Nanobody designs against a Gemella pentapeptide repeat-containing protein

Target, a pentapeptide repeat-containing protein from unclassified Gemella (possibly one domain of it): MSQTELNEMIEKHRLWLNNEVGGVRLNLSGAYLSDADLRYANLSDANLSDANLRYANLRNADLNYANLRYVKAIAFIEYMAKDYDEKH

Starting nanobody, numbered sequentially rather than by an antibody scheme: QVQLVESGGGLVQAGDSLRLSCAASGRTDSIIIMAWFRQAPGKEREFVAAIEWSDGDTYYADSVRGRFTISKDNAKNTVNLRMNSLKSEDTAIYYCAALAQEPDEETGRTQLKVYWGQGTQVTVSS

Predicted complex (target, then binder):
Amino acid sequence: MSQTELNEMIEKHRLWLNNEVGGVRLNLSGAYLSDADLRYANLSDANLSDANLRYANLRNADLNYANLRYVKAIAFIEYMAKDYDEKH
Amino acid sequence: QVQLVESGGGLVQAGDSLRLSCAASGRTDSIIIMAWFRQAPGKEREFVAAIEWSDGDTYYADSVRGRFTISKDNAKNTVNLRMNSLKSEDTAIYYCAALAQEPDEETGRTQLKVYWGQGTQVTVSS
Repeated sequence: MSQTELNEMIEKHRLWLNNEVGGVRLNLSGAYLSDADLRYANLSDANLSDANLRYANLRNADLNYANLRYVKAIAFIEYMAKDYDEKH
Repeated sequence: QVQLVESGGGLVQAGDSLRLSCAASGRTDSIIIMAWFRQAPGKEREFVAAIEWSDGDTYYADSVRGRFTISKDNAKNTVNLRMNSLKSEDTAIYYCAALAQEPDEETGRTQLKVYWGQGTQVTVSS
């Protein structure tokens, strides 16, 4: 999935969160999102179960009530590694 | 907010074993993964090992698999790294890390936050 397609889905999710016309809840279950830019994205209530987020940038993303069940730990380890580099 | 305190580092000889501990305090109920990273002078940091807090699943860098064991003690909110068959290449500062899913106090929304210990030196001489 391209970053442009992902951004469009995130925008439809924003509409969904606000009960606006054209809103579609973000469902990225099992999606391959390696290297995706998700900085500052509002992912609240999104379904990210089993997503591959390796090397994805989740800095300042809102994950409130997001479904993160079975997200691969590799993605979280890479998130922590990037955090190390920024602070050290 | 989570505080992490590492202990157990020191000077050992190649082939020796060493056990690192990391005690977590504060809002420890929000921790989802704990991990060890290391960095030697002039080198890039390296992931060493991680453990998922709820399931206890473990993950290892290829360079340490079979020699290092990560484990947790839920009663004490500690994670341990048992290091066997140490090599000079294992010389580094070892950092404990915790990934937590916490509410942001200003917004009330859940965010991912990474906490780091101060590091503990492990030196392996030949």

All structures and binding outcomes here were predicted from modelled complexes, and none was measured.

Candidate 1. L112P changed a CDR3 leucine that lay against the target's Leu63 and Tyr79. The variant's predicted affinity seemed about the same as that of the starting design, which remained the reference. Proline kept Leu63 and exchanged Tyr79 for Leu68. The binder gained contacts through CDR2 while CDR3 lost its bonds to the target's Asp62 and Leu63, and these shifts may have cancelled out.

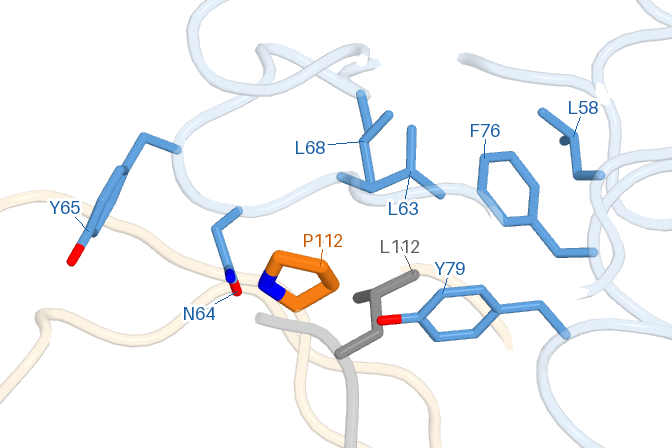
L112P near the target's Leu63, Leu68 and Tyr79, with the old side chain gray, the new one orange and target residues blue. The close-ups each come from a single predicted structure, whose polar contacts are dashed; the text goes by what most predictions agree on, which may be fewer bonds.

Candidate 2. A97F enlarged an alanine at the base of CDR3 that only grazed the target's Met80. With this change, the binder was expected to bind less strongly. No reliable pose emerged, so the contacts offered no explanation, though the ring may have lacked room beside the target's helix.

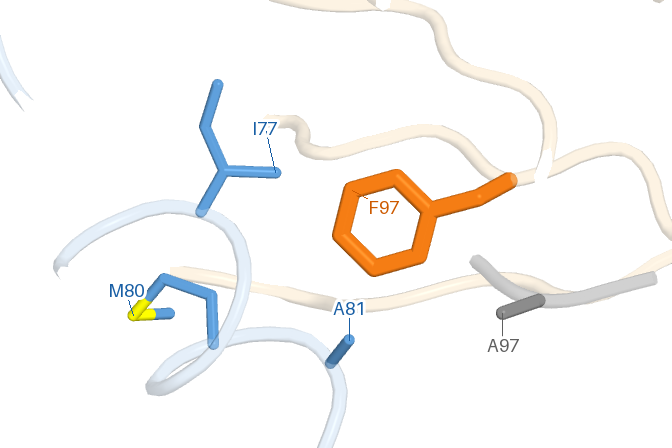
A97F beside the target's Ile77, Met80 and Ala81.

Candidate 3. E52W replaced a CDR2 glutamate that made only faint contact with the target's Ala73. The models suggested that the binder might well bind far more avidly, and this became the reference. Tryptophan lay across the target's Lys72, Ala73 and Ile74, while the binder's Ser54 reached Tyr70 and its Asp55 formed a salt bridge with Lys72. Some contacts elsewhere with Ala73 and Asp62 were lost. The broad indole probably covered nonpolar surface that a charged glutamate had used poorly.

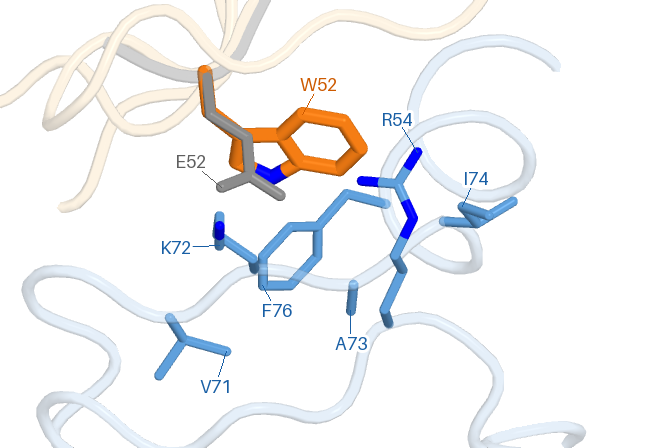
E52W near the target's Lys72, Ala73 and Ile74, with the old binder laid onto the new pose.

Candidate 4. Q101N shortened a CDR3 glutamine that touched the target's Leu68 and hydrogen-bonded to the backbone of Ala66 and Leu68. Against the reference, it was predicted to make a better binder, and it was carried forward with E52W. Asparagine kept both interactions with Leu68 but gave up the bond to Ala66. The contacts did not explain the gain, although a shorter amide might cost less flexibility to fix in place.

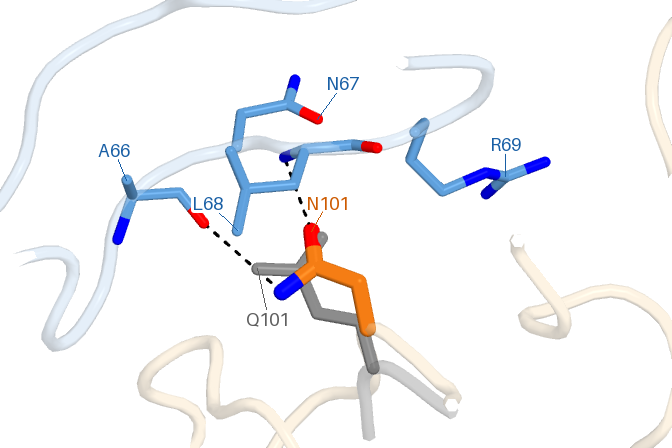
Q101N beside the target's Ala66, Asn67 and Leu68.

Candidate 5. D55E lengthened the CDR2 aspartate that rested against the target's Lys72 and paired with its charge. The variant's computed affinity appeared lower than the reference's. Glutamate kept the salt bridge, and the binder's Trp52 gained a hydrogen bond to the backbone of Val71. However, Trp52 lost contact with the target's Arg54, and the binder's Asp57 lost its salt bridge to that arginine. The extra length probably disturbed the fit of the surrounding loop.

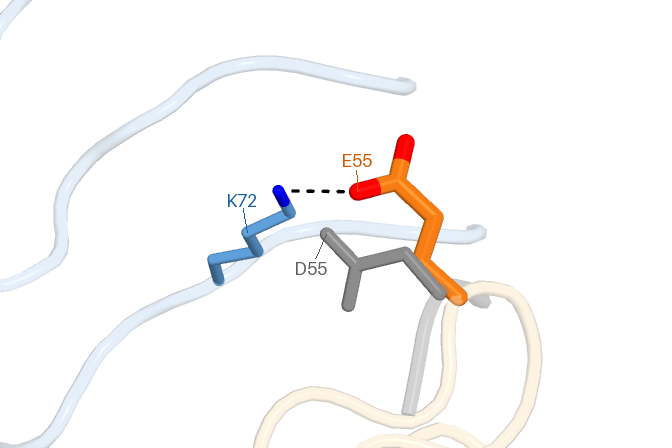
D55E beside the target's Lys72.

Candidate 6. S54N changed a CDR2 serine that sat against the target's Tyr70. Altered this way, the binder was expected to bind about as strongly, and the reference stood. Asparagine met the same tyrosine and added nothing new, suggesting that either small polar side chain would serve.

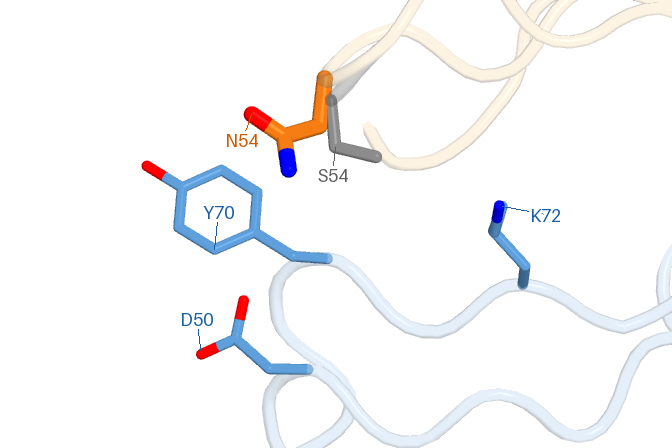
S54N near the target's Asp50, Tyr70 and Lys72.

Candidate 7. D55W put a large aromatic residue in place of the CDR2 aspartate paired with the target's Lys72. In the prediction, the binder bound less avidly. The pose shifted, and the new tryptophan settled against the target's Leu68 and Arg69, with no salt bridge. The binder's Trp52 moved from Arg54 and Lys72 to Leu68 and Phe76, and its Ile32 left Phe76. Both replacements for Asp55 had thus separated Trp52 from the target's Arg54, suggesting that the short acid helped keep CDR2 seated.

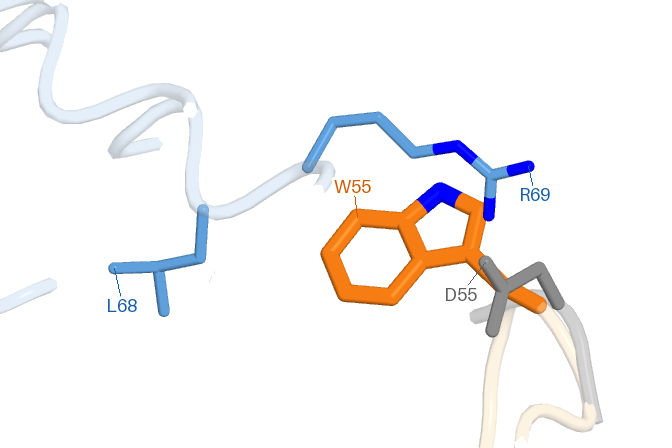
D55W near the target's Leu68 and Arg69, with the old binder laid onto the new pose.

Candidate 8. T110L replaced a CDR3 threonine that, in the reference, just brushed the target's Tyr65 and Ala66. The change was predicted to leave the nanobody a better binder, and it joined E52W and Q101N in the new reference. Leucine lay against the target's Asn67, and its backbone hydrogen-bonded to that of Tyr65. Since that bond did not involve the side chain, leucine probably helped by letting CDR3 settle closer to the target's loop.

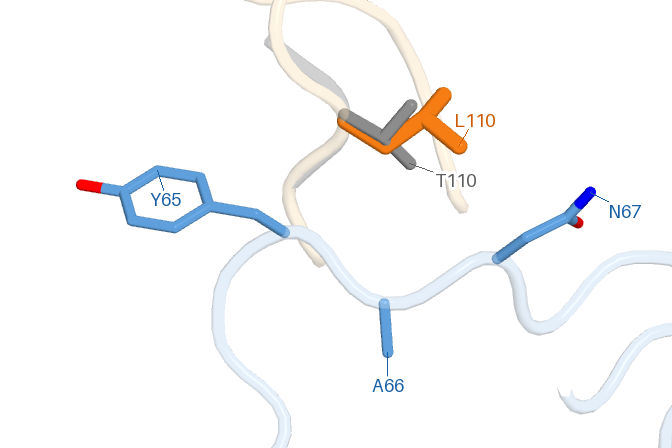
T110L beside the target's Tyr65, Ala66 and Asn67.

Candidate 9. S30N changed a CDR1 serine that scarcely reached the target's Arg69. Predicted affinity seemed to match that of the reference, which was retained. Asparagine formed a hydrogen bond to Arg69, but such a bond to a flexible, charged side chain may have done little more than replace one to water.

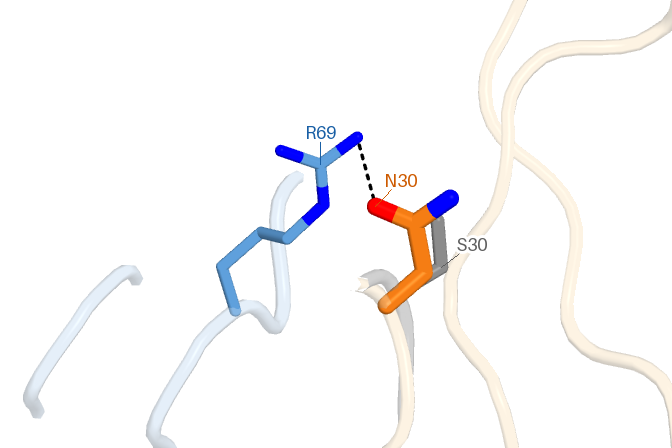
S30N beside the target's Arg69.

Candidate 10. I32T put a smaller, polar residue in place of a CDR1 isoleucine that touched the target's Leu68 and Phe76. The resulting binder was expected to bind about as strongly as the reference, and the change was not kept. Threonine held on to Phe76 but lost Leu68, a contact that apparently contributed little from this position.

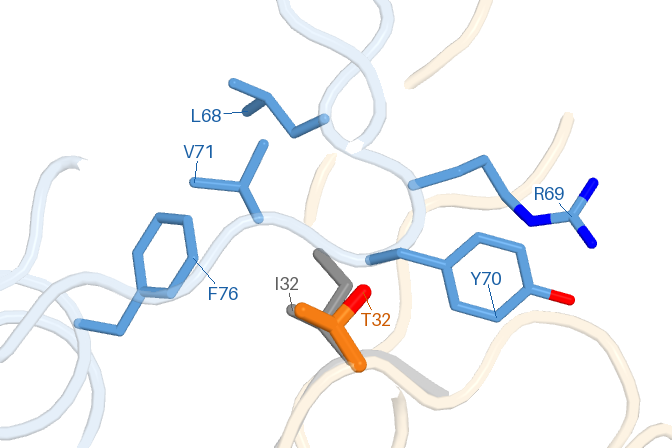
I32T near the target's Leu68, Val71 and Phe76.

Candidate 11. L99G removed the side chain of a CDR3 leucine nestled against Phe76, Tyr79 and Met80 on the target's helix. Modelling indicated that the binder might well bind less avidly. Glycine retained only a trace of contact with Met80. The binder's Leu112 picked up Phe76 and a backbone hydrogen bond to Tyr79, and its Ile32 reached Arg69, but these evidently did not make up for leaving a hydrophobic patch poorly filled.

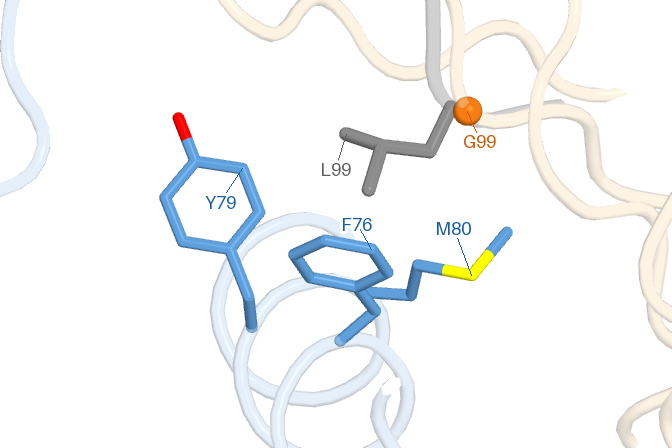
L99G facing the target's Phe76, Tyr79 and Met80.

Candidate 12. I32V trimmed a carbon from the CDR1 isoleucine in contact with the target's Leu68 and Phe76. Against the reference, it was predicted to leave binding essentially unchanged, and isoleucine stayed. Like threonine, valine kept only Phe76, so a modest branched side chain seemed sufficient, polar or not.

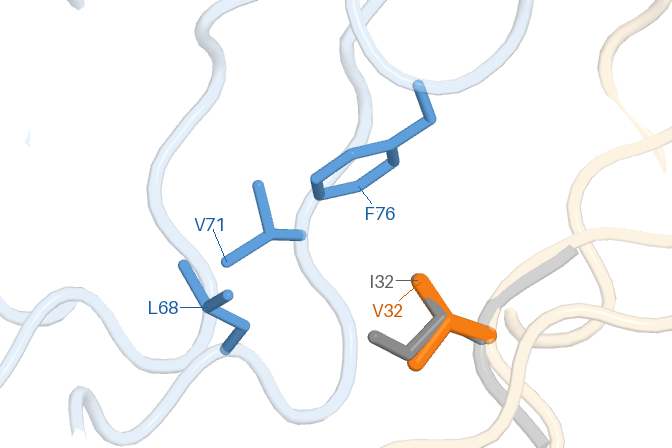
I32V near the target's Leu68, Val71 and Phe76.

Candidate 13. Y59E replaced a CDR2 tyrosine that leaned on the target's Ile74 and Ile77. The variant's modelled affinity appeared about equal to that of the reference, which stood. Glutamate still touched Ile77 and formed a salt bridge with the target's Arg54, but lost Ile74. The new charge pair may have roughly offset the lost nonpolar contact.

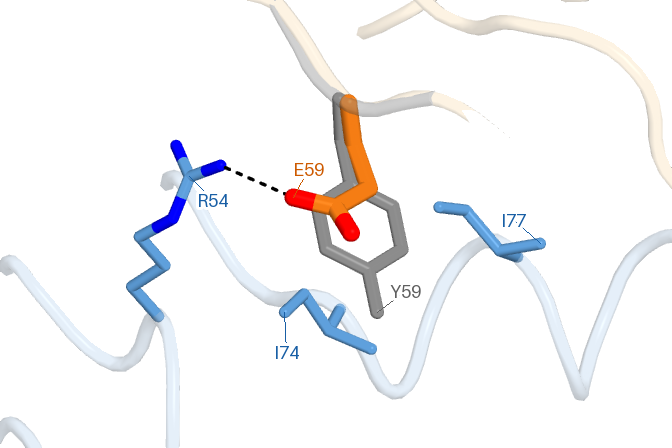
Y59E near the target's Arg54, Ile74 and Ile77.

Candidate 14. L99D substituted an acid for the CDR3 leucine facing the target's Phe76, Tyr79 and Met80. So changed, the binder was expected to bind less strongly. Aspartate touched only Met80, and the binder's Leu112 made the same new contacts as it had with glycine. A short carboxylate probably covered too little of the patch and was costly to strip of water there.

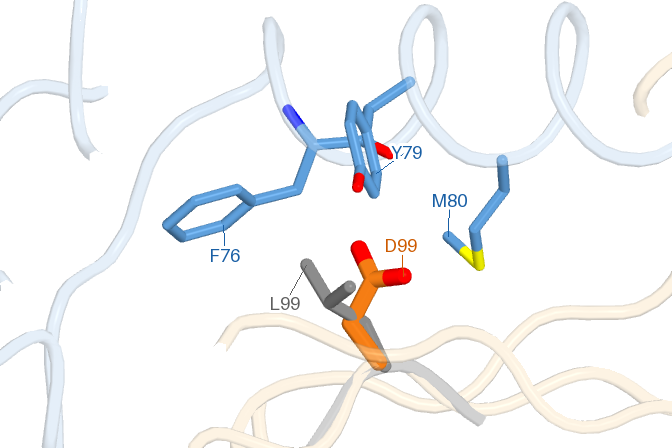
L99D facing the target's Phe76, Tyr79 and Met80.

Candidate 15. L99K placed a long, positively charged side chain where that leucine met the target's Phe76, Tyr79 and Met80. The prediction was that the binder might well bind less avidly. Lysine reached Phe76 and Met80 but not Tyr79, and the binder's Leu112 and Val114 also lost that tyrosine. Taken with glycine and aspartate, this suggested that the site needed uncharged bulk able to span the whole patch.

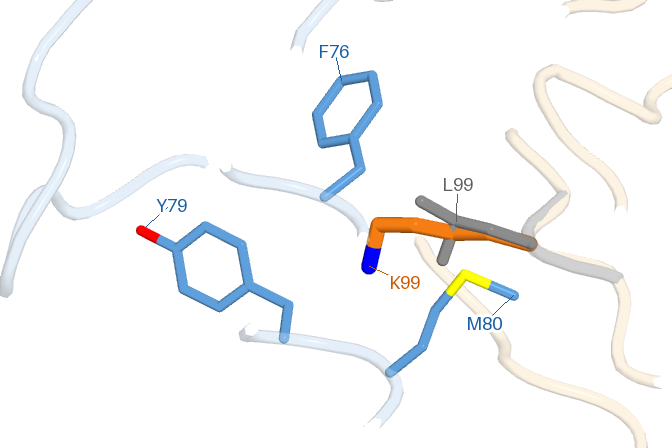
L99K facing the target's Phe76, Tyr79 and Met80.

Candidate 16. L110F enlarged the CDR3 leucine that touched the target's Asn67 and bonded backbone to backbone with Tyr65. It was predicted to leave the binder about as good as the reference, and it was not adopted. Phenylalanine kept both interactions and added the target's Ala66 and Arg69, while the binder's Ile32 and Asn101 also reached Arg69. The backbone bond, shared with leucine but absent with threonine, may have mattered more than the added surface.

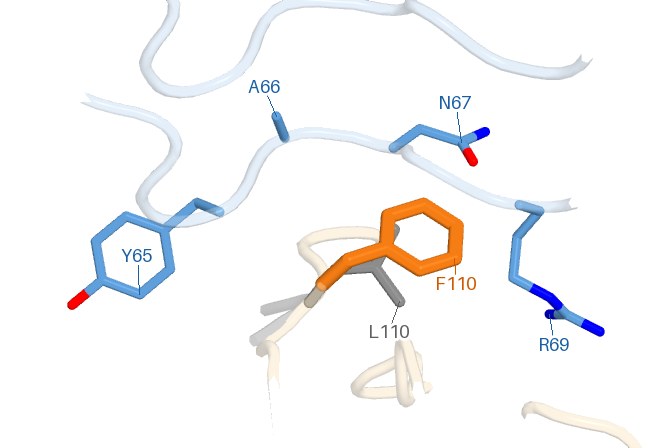
L110F beside the target's Tyr65, Ala66, Asn67 and Arg69.

The best design overall was candidate 8, which combined E52W, Q101N and T110L. It had a confidently modelled interface and was predicted to bind far better than the starting nanobody.

Final sequence: QVQLVESGGGLVQAGDSLRLSCAASGRTDSIIIMAWFRQAPGKEREFVAAIWWSDGDTYYADSVRGRFTISKDNAKNTVNLRMNSLKSEDTAIYYCAALANEPDEETGRLQLKVYWGQGTQVTVSS

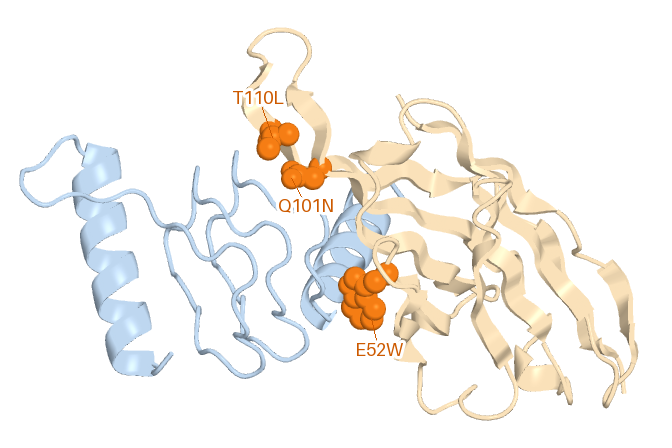
The whole final complex, with the target pale blue, the binder pale orange and the side chains that differ from the start as orange spheres.

The predictions favored a binder that covered the target's helix with nonpolar side chains. The binder's Leu99 spanned the target's Phe76, Tyr79 and Met80, flanked by its own Ile33, Leu112 and Val114. Framework residues Phe37, Gln39, Arg45, Phe47, Tyr95 and Trp116 met the helix from Ile77 to Asp85, though none of them was varied.

Along the target's loops, the models favored a large aromatic at binder position 52, over Lys72, Ala73 and Ile74, and a short acid at 55, paired with Lys72. In CDR3, they preferred a short amide at 101, bonded to the backbone of the target's Leu68, and leucine or phenylalanine at 110, with a backbone bond to Tyr65. Binder positions 30, 32, 54, 59 and 112 tolerated the changes tried, with no predicted gain. The predictions argued against glycine or charge at 99, a longer or bulkier residue at 55, and a large ring at 97.